# Reshaping a nanobody against a Bacteroidota cupin

Our target was a cupin domain-containing protein from Bacteroidota: MKIIDEHTFEGKGYHPFLITDRWQVAYLNYAEAESLEQIEKLDIHHQTDEVFILLQGKAALIGASVTDQNITYDVVNMQPGIVYNIRREVWHKIAMQPGSQVLIIENNDTHLNDFEFFELTESQKSQLRECVTKIVSLTEN

Our starting binder was this nanobody, numbered sequentially along its chain: QLQLVESGGGLVQAGGSMRLSCAASRNIEDILVGWHRQAPGKQRELVAKILLDHASEADSVKGRFTISRDNTKNTVYLQMNSLKVEDTAVYYCAAADFDEDRLYWGQGTQVTVSS

Backbone model:
């Protein structure tokens, strides 16, 4: 009799693979959409915190304060062994190095009813790229 | 592209049962699918969801509503039992596409519960 359930996911992109009554665990495996150059918008969740853990490679976790079309970025170079929590009501995004993997924990219904986007202007995207590249290089090795 | 078509709604007496269907235009085996409802003058609310082997219902309908999926028909069902007048709403099927960051909606089906 097997008492401990084992879960994983292989593939690209975001995929929840362990789902409970309240929260879910997902991998975010690098795909081109997670590259710094492809970021077009920020995400916000009003009901869930979102936990990020770097498992492999490099990634920048981006928080943002948005007021009257002005943005202030707070960029973190993710480190192994550190648990990062994006609290609800915080604009955020992640930029990933090719081949990287991140573990994400959040409420199990976020993608059905708890998300909103802020579309970035070209100036805001350029600002974001500058902020991230000062902190970490996300290019291929 | 993903198209969703709801069916099965209509008029039912309180205490009765009804099953809603959401037919998808392609395979939805690994797609998060939910049922939402919107009563007149109210915000749309999620009432049930299913992803992989996990199905759950909102507390407000737990024990009365059950979501299920038939992958051979690309169809998700909402079985509604012990219906109350408060369950009167337009019911919408929604499916989340994680890769494209997109939520697809059906047109909705009206459920009216009479006392």
């Amino acid at each position: 009799m097997k008492i401990i359930d084992e879960h994983t996911f292989e593939g690209k992109g975001y995929h929840p693979f362990l789902i409970t009554d309240r929260w879910q665990v997902a991998y975010l495996n690098y795909a081109e959409a997670e590259s710094l150059e492809q970021i077009e918008k920020l995400d916000i969740h009003h009901q869930t915190d979102e936990v990020f853990i770097l498992l492999q490679g490099k990634a920048a976790l981006i928080g943002a304060s948005v007021t009257d079309q002005n943005i202030t970025y707070d960029v973190v170079n993710m480190q192994p062994g550190i648990v990062y929590n994006i609290r609800r009501e915080v604009w955020h995004k992640i930029a990933m190095q090719p081949g990287s993997q991140v573990l994400i924990i959040e409420n199990n219904d976020t993608h059905l009813n708890d998300f909103e986007f802020f579309e970035l202007t070209e100036s805001q995207k350029s600002q974001l790229r500058e902020c991230v590249t000062k902190i970490v290089s996300l290019t291929e090795n | 592209q993903l198209q969703l078509v709801e069916s099965g709604g209509g008029l039912v007496q309180a205490g009765g049962s009804m099953r809603l269907s959401c037919a998808a235009s392609r395979n939805i085996e690994d797609i998060l699918v939910g049922w939402h409802r919107q009563a007149p003058g109210k915000q749309r609310e999620l009432v049930a969801k299913i992803l992989l082997d996990h199905a759950s219902e909102a507390d407000s309908v737990k024990g009365r509503f059950t979501i299920s999926r038939d992958n051979t028909k690309n169809t998700v069902y909402l079985q509604m039992n012990s219906l109350k007048v408060e369950d009167t709403a337009v019911y919408y099927c929604a499916a989340a596409d994680f890769d494209e960051d997109r939520l697809y909606w059906g047109q909705g089906t009206q459920v009216t519960v009479s006392s």

Every structure and binding effect here was predicted, and none was measured.

## Val33Trp and Leu51Phe

Let's begin with a pair of swaps, Val33Trp in CDR1 and Leu51Phe in CDR2. Val33 only grazed target Leu112, while Leu51 rested on target Pro16 and Ile19. In this variant, predicted binding was weaker than in the reference, meaning our best design so far, here the start.

Both new rings kept the same partners, and binder Asp101 lost its salt bridge to target Lys41. The extra bulk may have disturbed the fit, though we can't blame either swap alone.

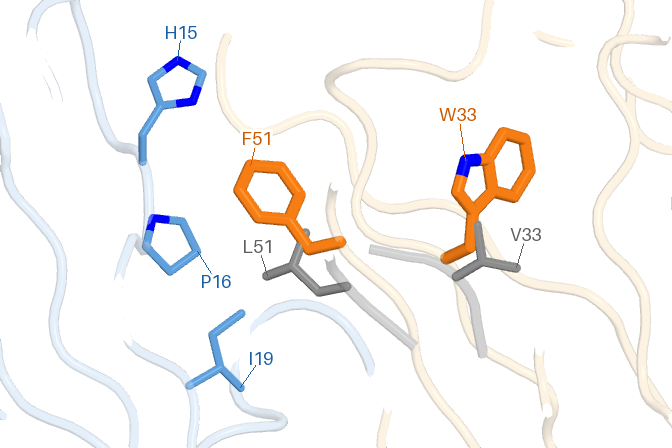
Val33Trp and Leu51Phe near target His15, Pro16 and Ile19, with old side chains gray, new ones orange and target residues blue. In every panel, a dashed line is a polar contact in that particular model; the text follows the consensus of the predictions, so the two can differ.

## Lys49Gln

Lys49, in CDR2, hydrogen-bonded to target Asn108 and lay against Asn108, Asp109 and Leu112. Introducing Lys49Gln raised predicted binding, and this became the reference.

The glutamine bonded to Asn108's backbone and still touched Asp109, while binder Leu32 reached target His111. A shorter, neutral side chain may have been easier to bury here.

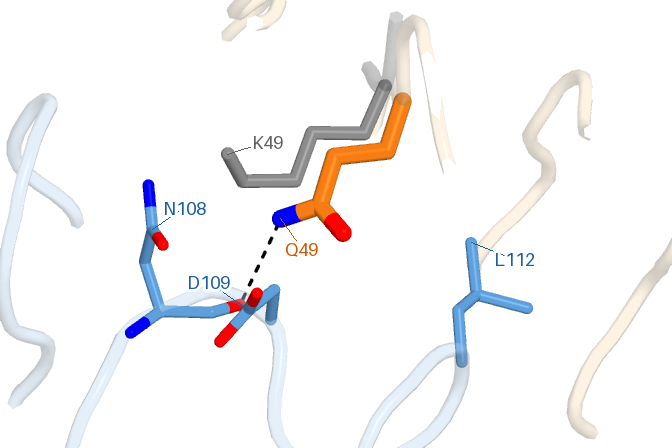
Lys49Gln beside target Asn108, Asp109 and Leu112.

## Val33Ala and Ala95Val

Val33 and CDR3's Ala95 both just brushed target Leu112. Carrying Val33Ala and Ala95Val, the binder was severely impaired in predicted binding relative to the reference.

No reliable pose emerged, so we have no contacts to explain this. Perhaps these positions supported the loops.

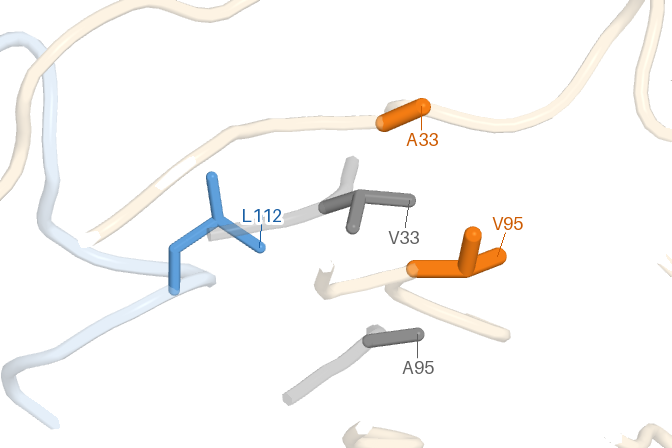
Val33Ala and Ala95Val with target Leu112.

## Leu103Val

Further along CDR3, Leu103 leaned on target Leu112 and Phe115. With Leu103Val, predicted affinity diminished versus the reference.

Valine kept Phe115 but lost Leu112, the pose shifted, and binder Leu32 left target His111. The shorter side chain probably couldn't span this hydrophobic patch.

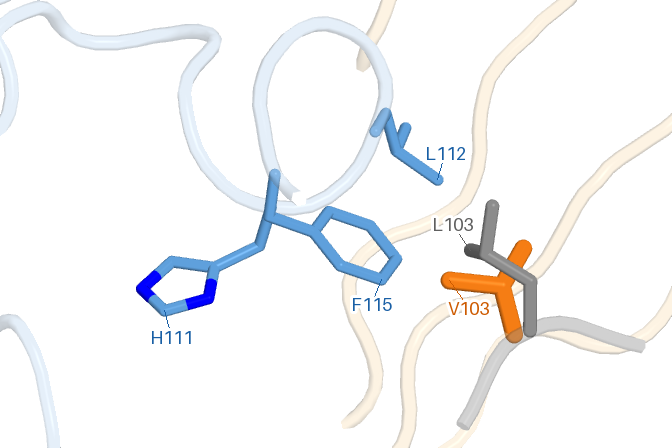
Leu103Val beside target His111, Leu112 and Phe115.

## Ala55Tyr

Back in CDR2, Ala55 scarcely reached target Asp21. The binder bearing Ala55Tyr was predicted to underperform the reference.

The tyrosine merely skimmed target Ile19. Elsewhere, binder Gln49 traded target Asp109 for Leu112, and binder His54 and Lys62 gained polar contacts with target Phe17 and Asp21. Those changes don't readily explain the loss.

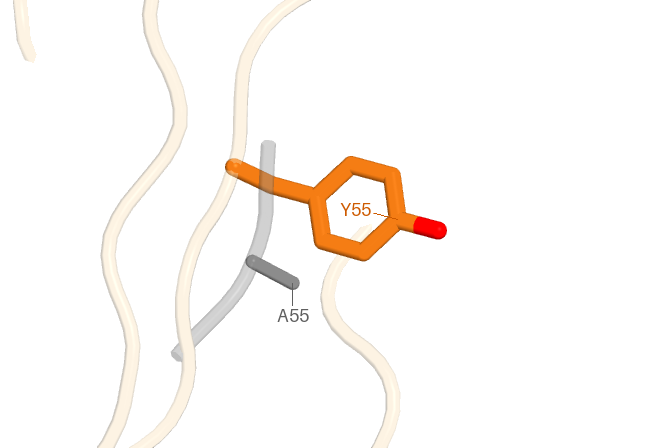
Ala55Tyr, with no target residue close enough to draw.

## Leu103Phe

What about an aromatic ring where Leu103 met target Leu112 and Phe115? For Leu103Phe, computed binding was far lower than for the reference.

This variant couldn't be placed reliably on the target. Taken with valine, it suggested a site sensitive to size and shape, where hydrophobicity alone wasn't enough.

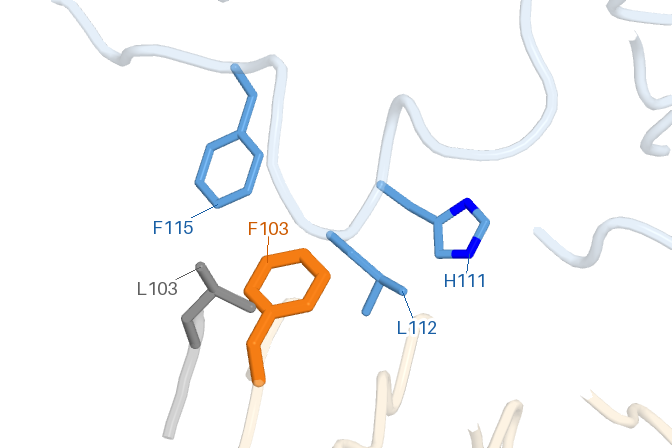
Leu103Phe with target His111, Leu112 and Phe115.

## Leu52Phe

Leu52, in CDR2, made only glancing contact with target Pro16. In the Leu52Phe variant, the modelled association was weaker than in the reference.

The ring settled on target His15, which also gained a hydrogen bond from binder Asp30's backbone. Notice that contacts were added, which leaves the decline unexplained.

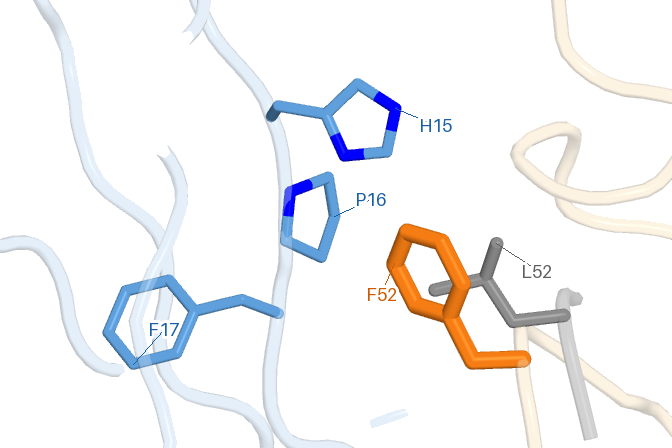
Leu52Phe near target His15, Pro16 and Phe17.

## Phe98Ile

CDR3's Phe98 nestled against target Tyr14, Pro16 and His111. Introducing Phe98Ile lowered predicted binding relative to the reference.

Isoleucine held Tyr14 and His111 but lost Pro16. A broad aromatic face probably covered these target rings better than a branched chain could.

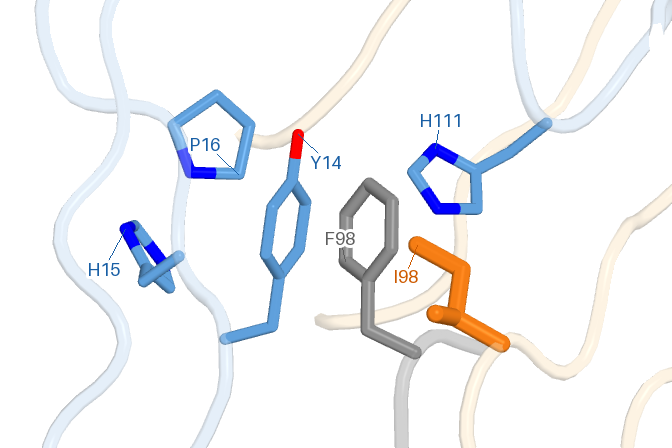
Phe98Ile among target Tyr14, His15, Pro16 and His111.

## Leu32Lys and Asp101Glu

This trial paired Leu32Lys in CDR1 with Asp101Glu in CDR3. Leu32 touched target His111 and Leu112. Asp101 bridged to target Lys41 and touched Phe117, close to the like-charged Asp43. Carrying both swaps, the binder improved in predicted binding and became the reference.

Lys32 kept Leu112 and hydrogen-bonded to target Gln24 and the Asn108 backbone. Glu101, still near Asp43, left Phe117 but formed salt bridges with target Lys41 and Lys93. Binder Gln49 also engaged Asn108 and Leu112 more fully. Longer reach toward polar partners may have helped, but we can't divide the credit.

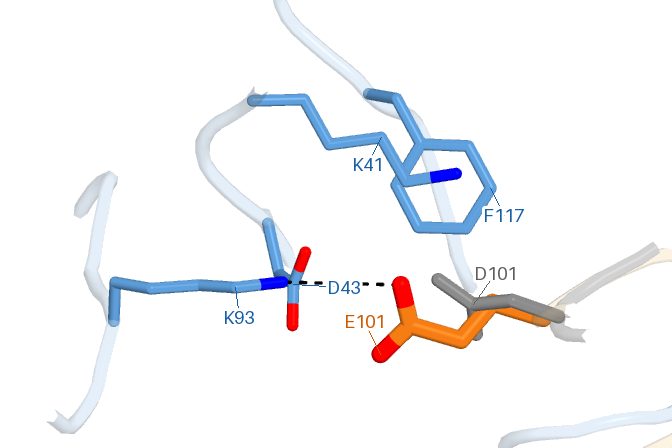
Asp101Glu with target Lys41, Asp43, Lys93 and Phe117.

## Leu52Tyr

Leu52 now lightly brushed target Pro16, Phe17 and Ile19. The binder bearing Leu52Tyr was predicted to perform much like the reference, which stayed in place.

Tyrosine only grazed Pro16, and binder His54 lost its hold on target Thr20 and Asp21. Neither aromatic swap at position 52 offered an advantage.

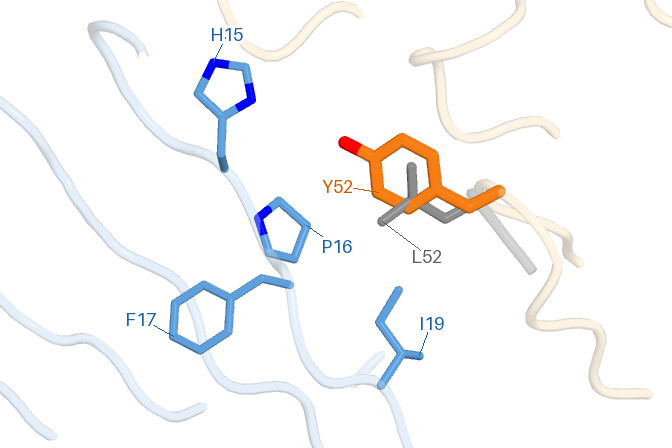
Leu52Tyr near target His15, Pro16, Phe17 and Ile19.

## Ser56Leu

Ser56, also in CDR2, had marginal contact with target Asp21 and Asn108. For Ser56Leu, predicted binding was about steady, and the swap wasn't kept.

Leucine lay against target Thr20 and Asp21, but binder His54 lost its Thr20 contact and its hydrogen bond to Asp21. Gains and losses may have cancelled.

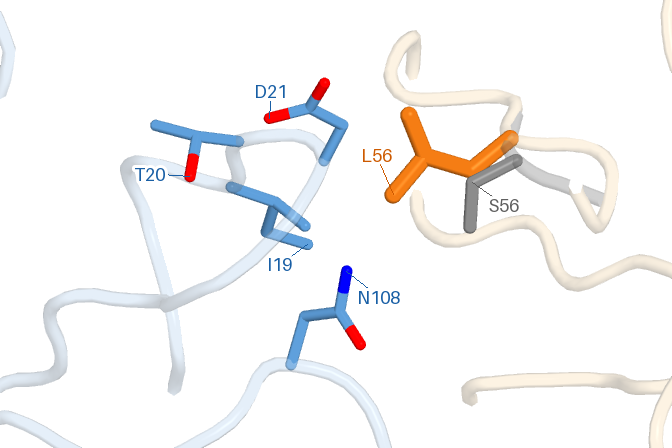
Ser56Leu beside target Ile19, Thr20, Asp21 and Asn108.

## Ile31Asp

Now consider Ile31, a CDR1 residue with no lasting target contact. In the Ile31Asp variant, predicted binding was stronger, giving us a new reference.

Aspartate had no stable partner on the target either. However, binder Leu52 settled onto target Phe17 and Ile19, while binder Leu103 left target Phe115. The benefit was presumably indirect, perhaps through loop shape or overall charge.

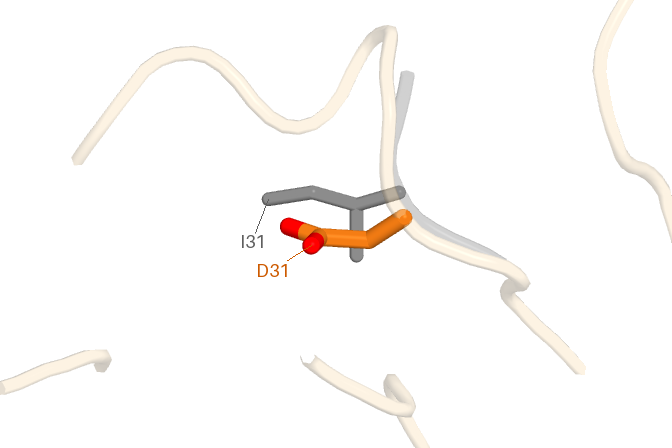
Ile31Asp, with no target residue near enough to show.

## Glu101Ile

At this point, Glu101 formed a salt bridge with target Lys41, near Asp43. With Glu101Ile, predicted affinity fell below the reference's.

Isoleucine found target Tyr14, His111 and Phe117, but that packing apparently didn't repay the lost charge pairing.

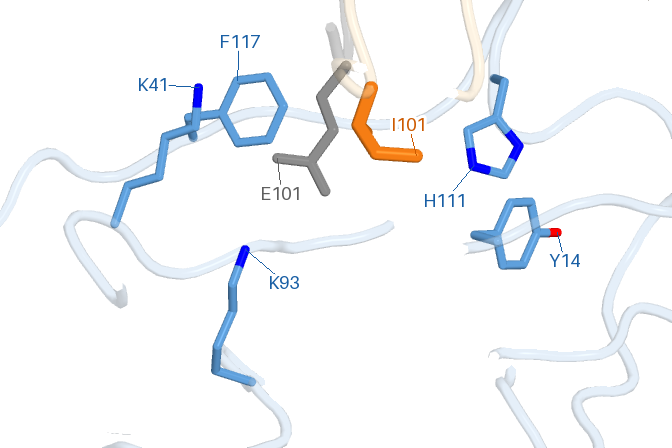
Glu101Ile among target Tyr14, Lys41, Lys93, His111 and Phe117.

## His54Thr and Phe98Asp

CDR2's His54 lay along target Ile19, Thr20 and Asp21, hydrogen-bonding to the last, while Phe98 covered target Tyr14, Pro16 and His111. Introducing His54Thr and Phe98Asp lowered predicted binding far below the reference.

No trustworthy pose resulted. Burying a carboxylate against those rings could be costly, as could shortening residue 54, but this trial didn't separate the two.

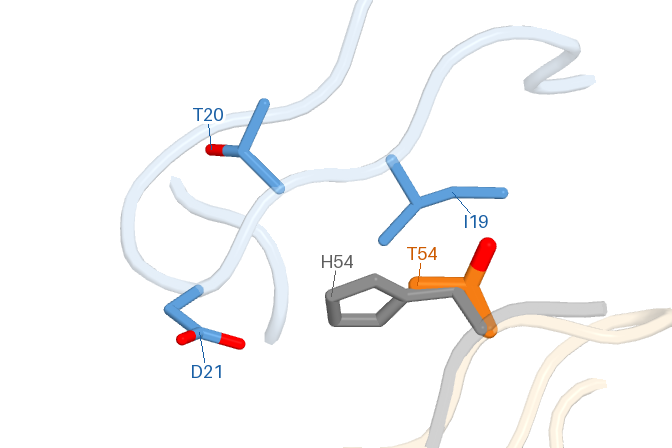
His54Thr near target Ile19, Thr20 and Asp21, with the variant laid onto the earlier design's pose.

## Leu52Arg and Phe98His

Leu52 rested on target Phe17 and Ile19, and Phe98 on target Tyr14, Pro16 and His111. Carrying Leu52Arg and Phe98His, the binder was greatly impaired in modelled binding against the reference.

Arginine hydrogen-bonded to target His15 and the Pro16 backbone, while His98 only skimmed Tyr14 and His15. Binder His54 also let go of target Thr20 and Asp21. The new polar bonds probably couldn't replace the packing lost across both loops.

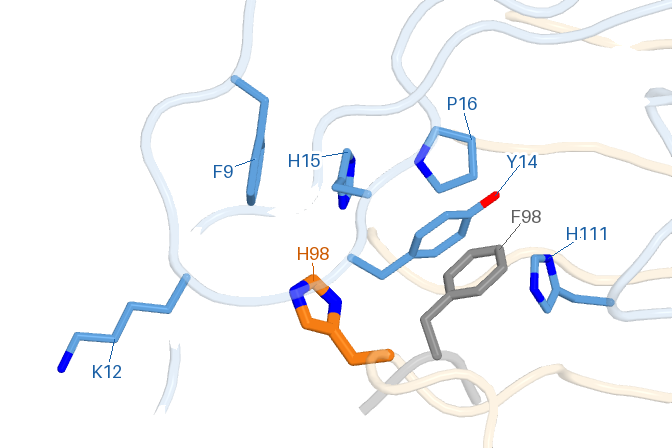
Phe98His with target residues including Tyr14, His15, Pro16 and His111.

## Lys32Phe

Recall that Lys32 bonded to target Gln24 and the Asn108 backbone while touching Leu112. With Lys32Phe, computed affinity diminished versus the reference.

The ring contacted target Pro16, Gln24 and Leu112 but couldn't make those hydrogen bonds, and binder Leu52 left target Phe17 and Ile19. This suggested that lysine's polar tip mattered.

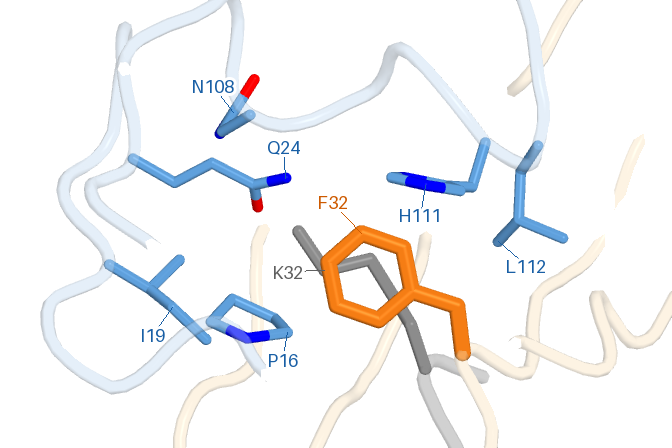
Lys32Phe with target residues including Pro16, Gln24, Asn108 and Leu112.

## His54Tyr and Leu103Thr

His54 held target Ile19, Thr20 and Asp21, and Leu103 sat against target Leu112. The binder bearing His54Tyr and Leu103Thr was predicted to underperform the reference by a wide margin.

Tyrosine kept only Ile19 of the old partners and hydrogen-bonded to target His7. Threonine exchanged Leu112 for a bond to the target's His111 backbone. Binder Gln49 and Leu52 lost packing too, so the pair probably loosened the hydrophobic fit.

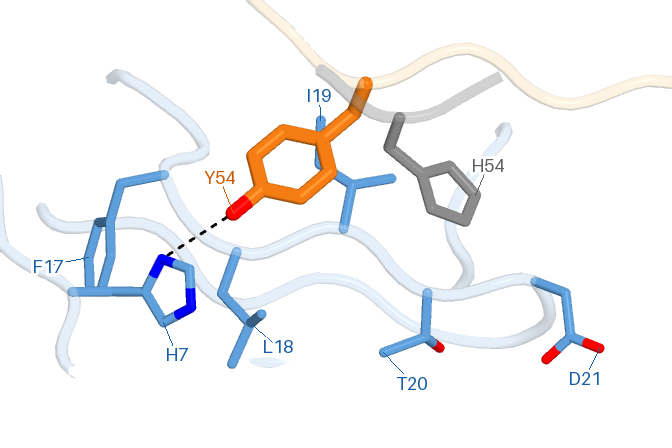
His54Tyr with target residues including His7, Ile19, Thr20 and Asp21.

## What this target wants from a binder

The best design carried Ile31Asp, Leu32Lys, Lys49Gln and Asp101Glu, and was predicted to bind far better than the start: QLQLVESGGGLVQAGGSMRLSCAASRNIEDDKVGWHRQAPGKQRELVAQILLDHASEADSVKGRFTISRDNTKNTVYLQMNSLKVEDTAVYYCAAADFDEERLYWGQGTQVTVSS

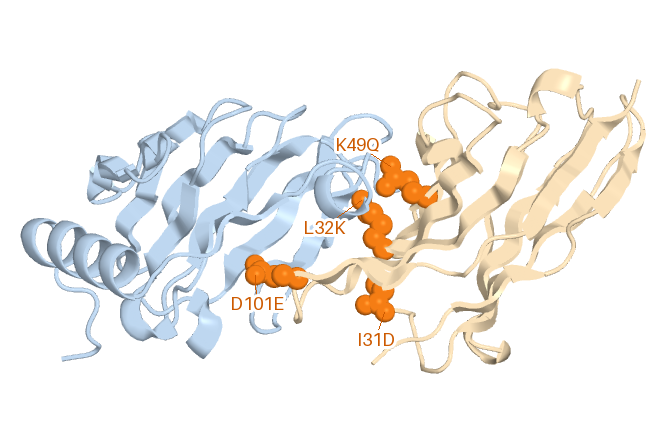
The whole final complex, with the target pale blue, the binder pale orange and side chains that differ from the start as orange spheres.

So what did the predictions favor? First, close packing. Binder His36, Leu46 and Leu103 gathered around target Leu112, and binder Ala96 met target His111. Binder Leu51 and Leu52 covered target Pro16, Phe17 and Ile19, while the binder's Phe98 ring spanned target Tyr14, Pro16 and His111.

Second, they favored polar side chains that reached specific target partners: lysine at 32 for Gln24 and Asn108, glutamine at 49 for Asn108, histidine at 54 for Asp21, and an acid at 101 for Lys41. Aspartate at 31 helped without steady contact.

Finally, they argued against resizing binder Leu103, giving up the Phe98 ring, or replacing Lys32 or Glu101 with hydrophobic residues. Extra bulk at binder positions 52, 55 and 56 brought no predicted gain, even when it added contacts.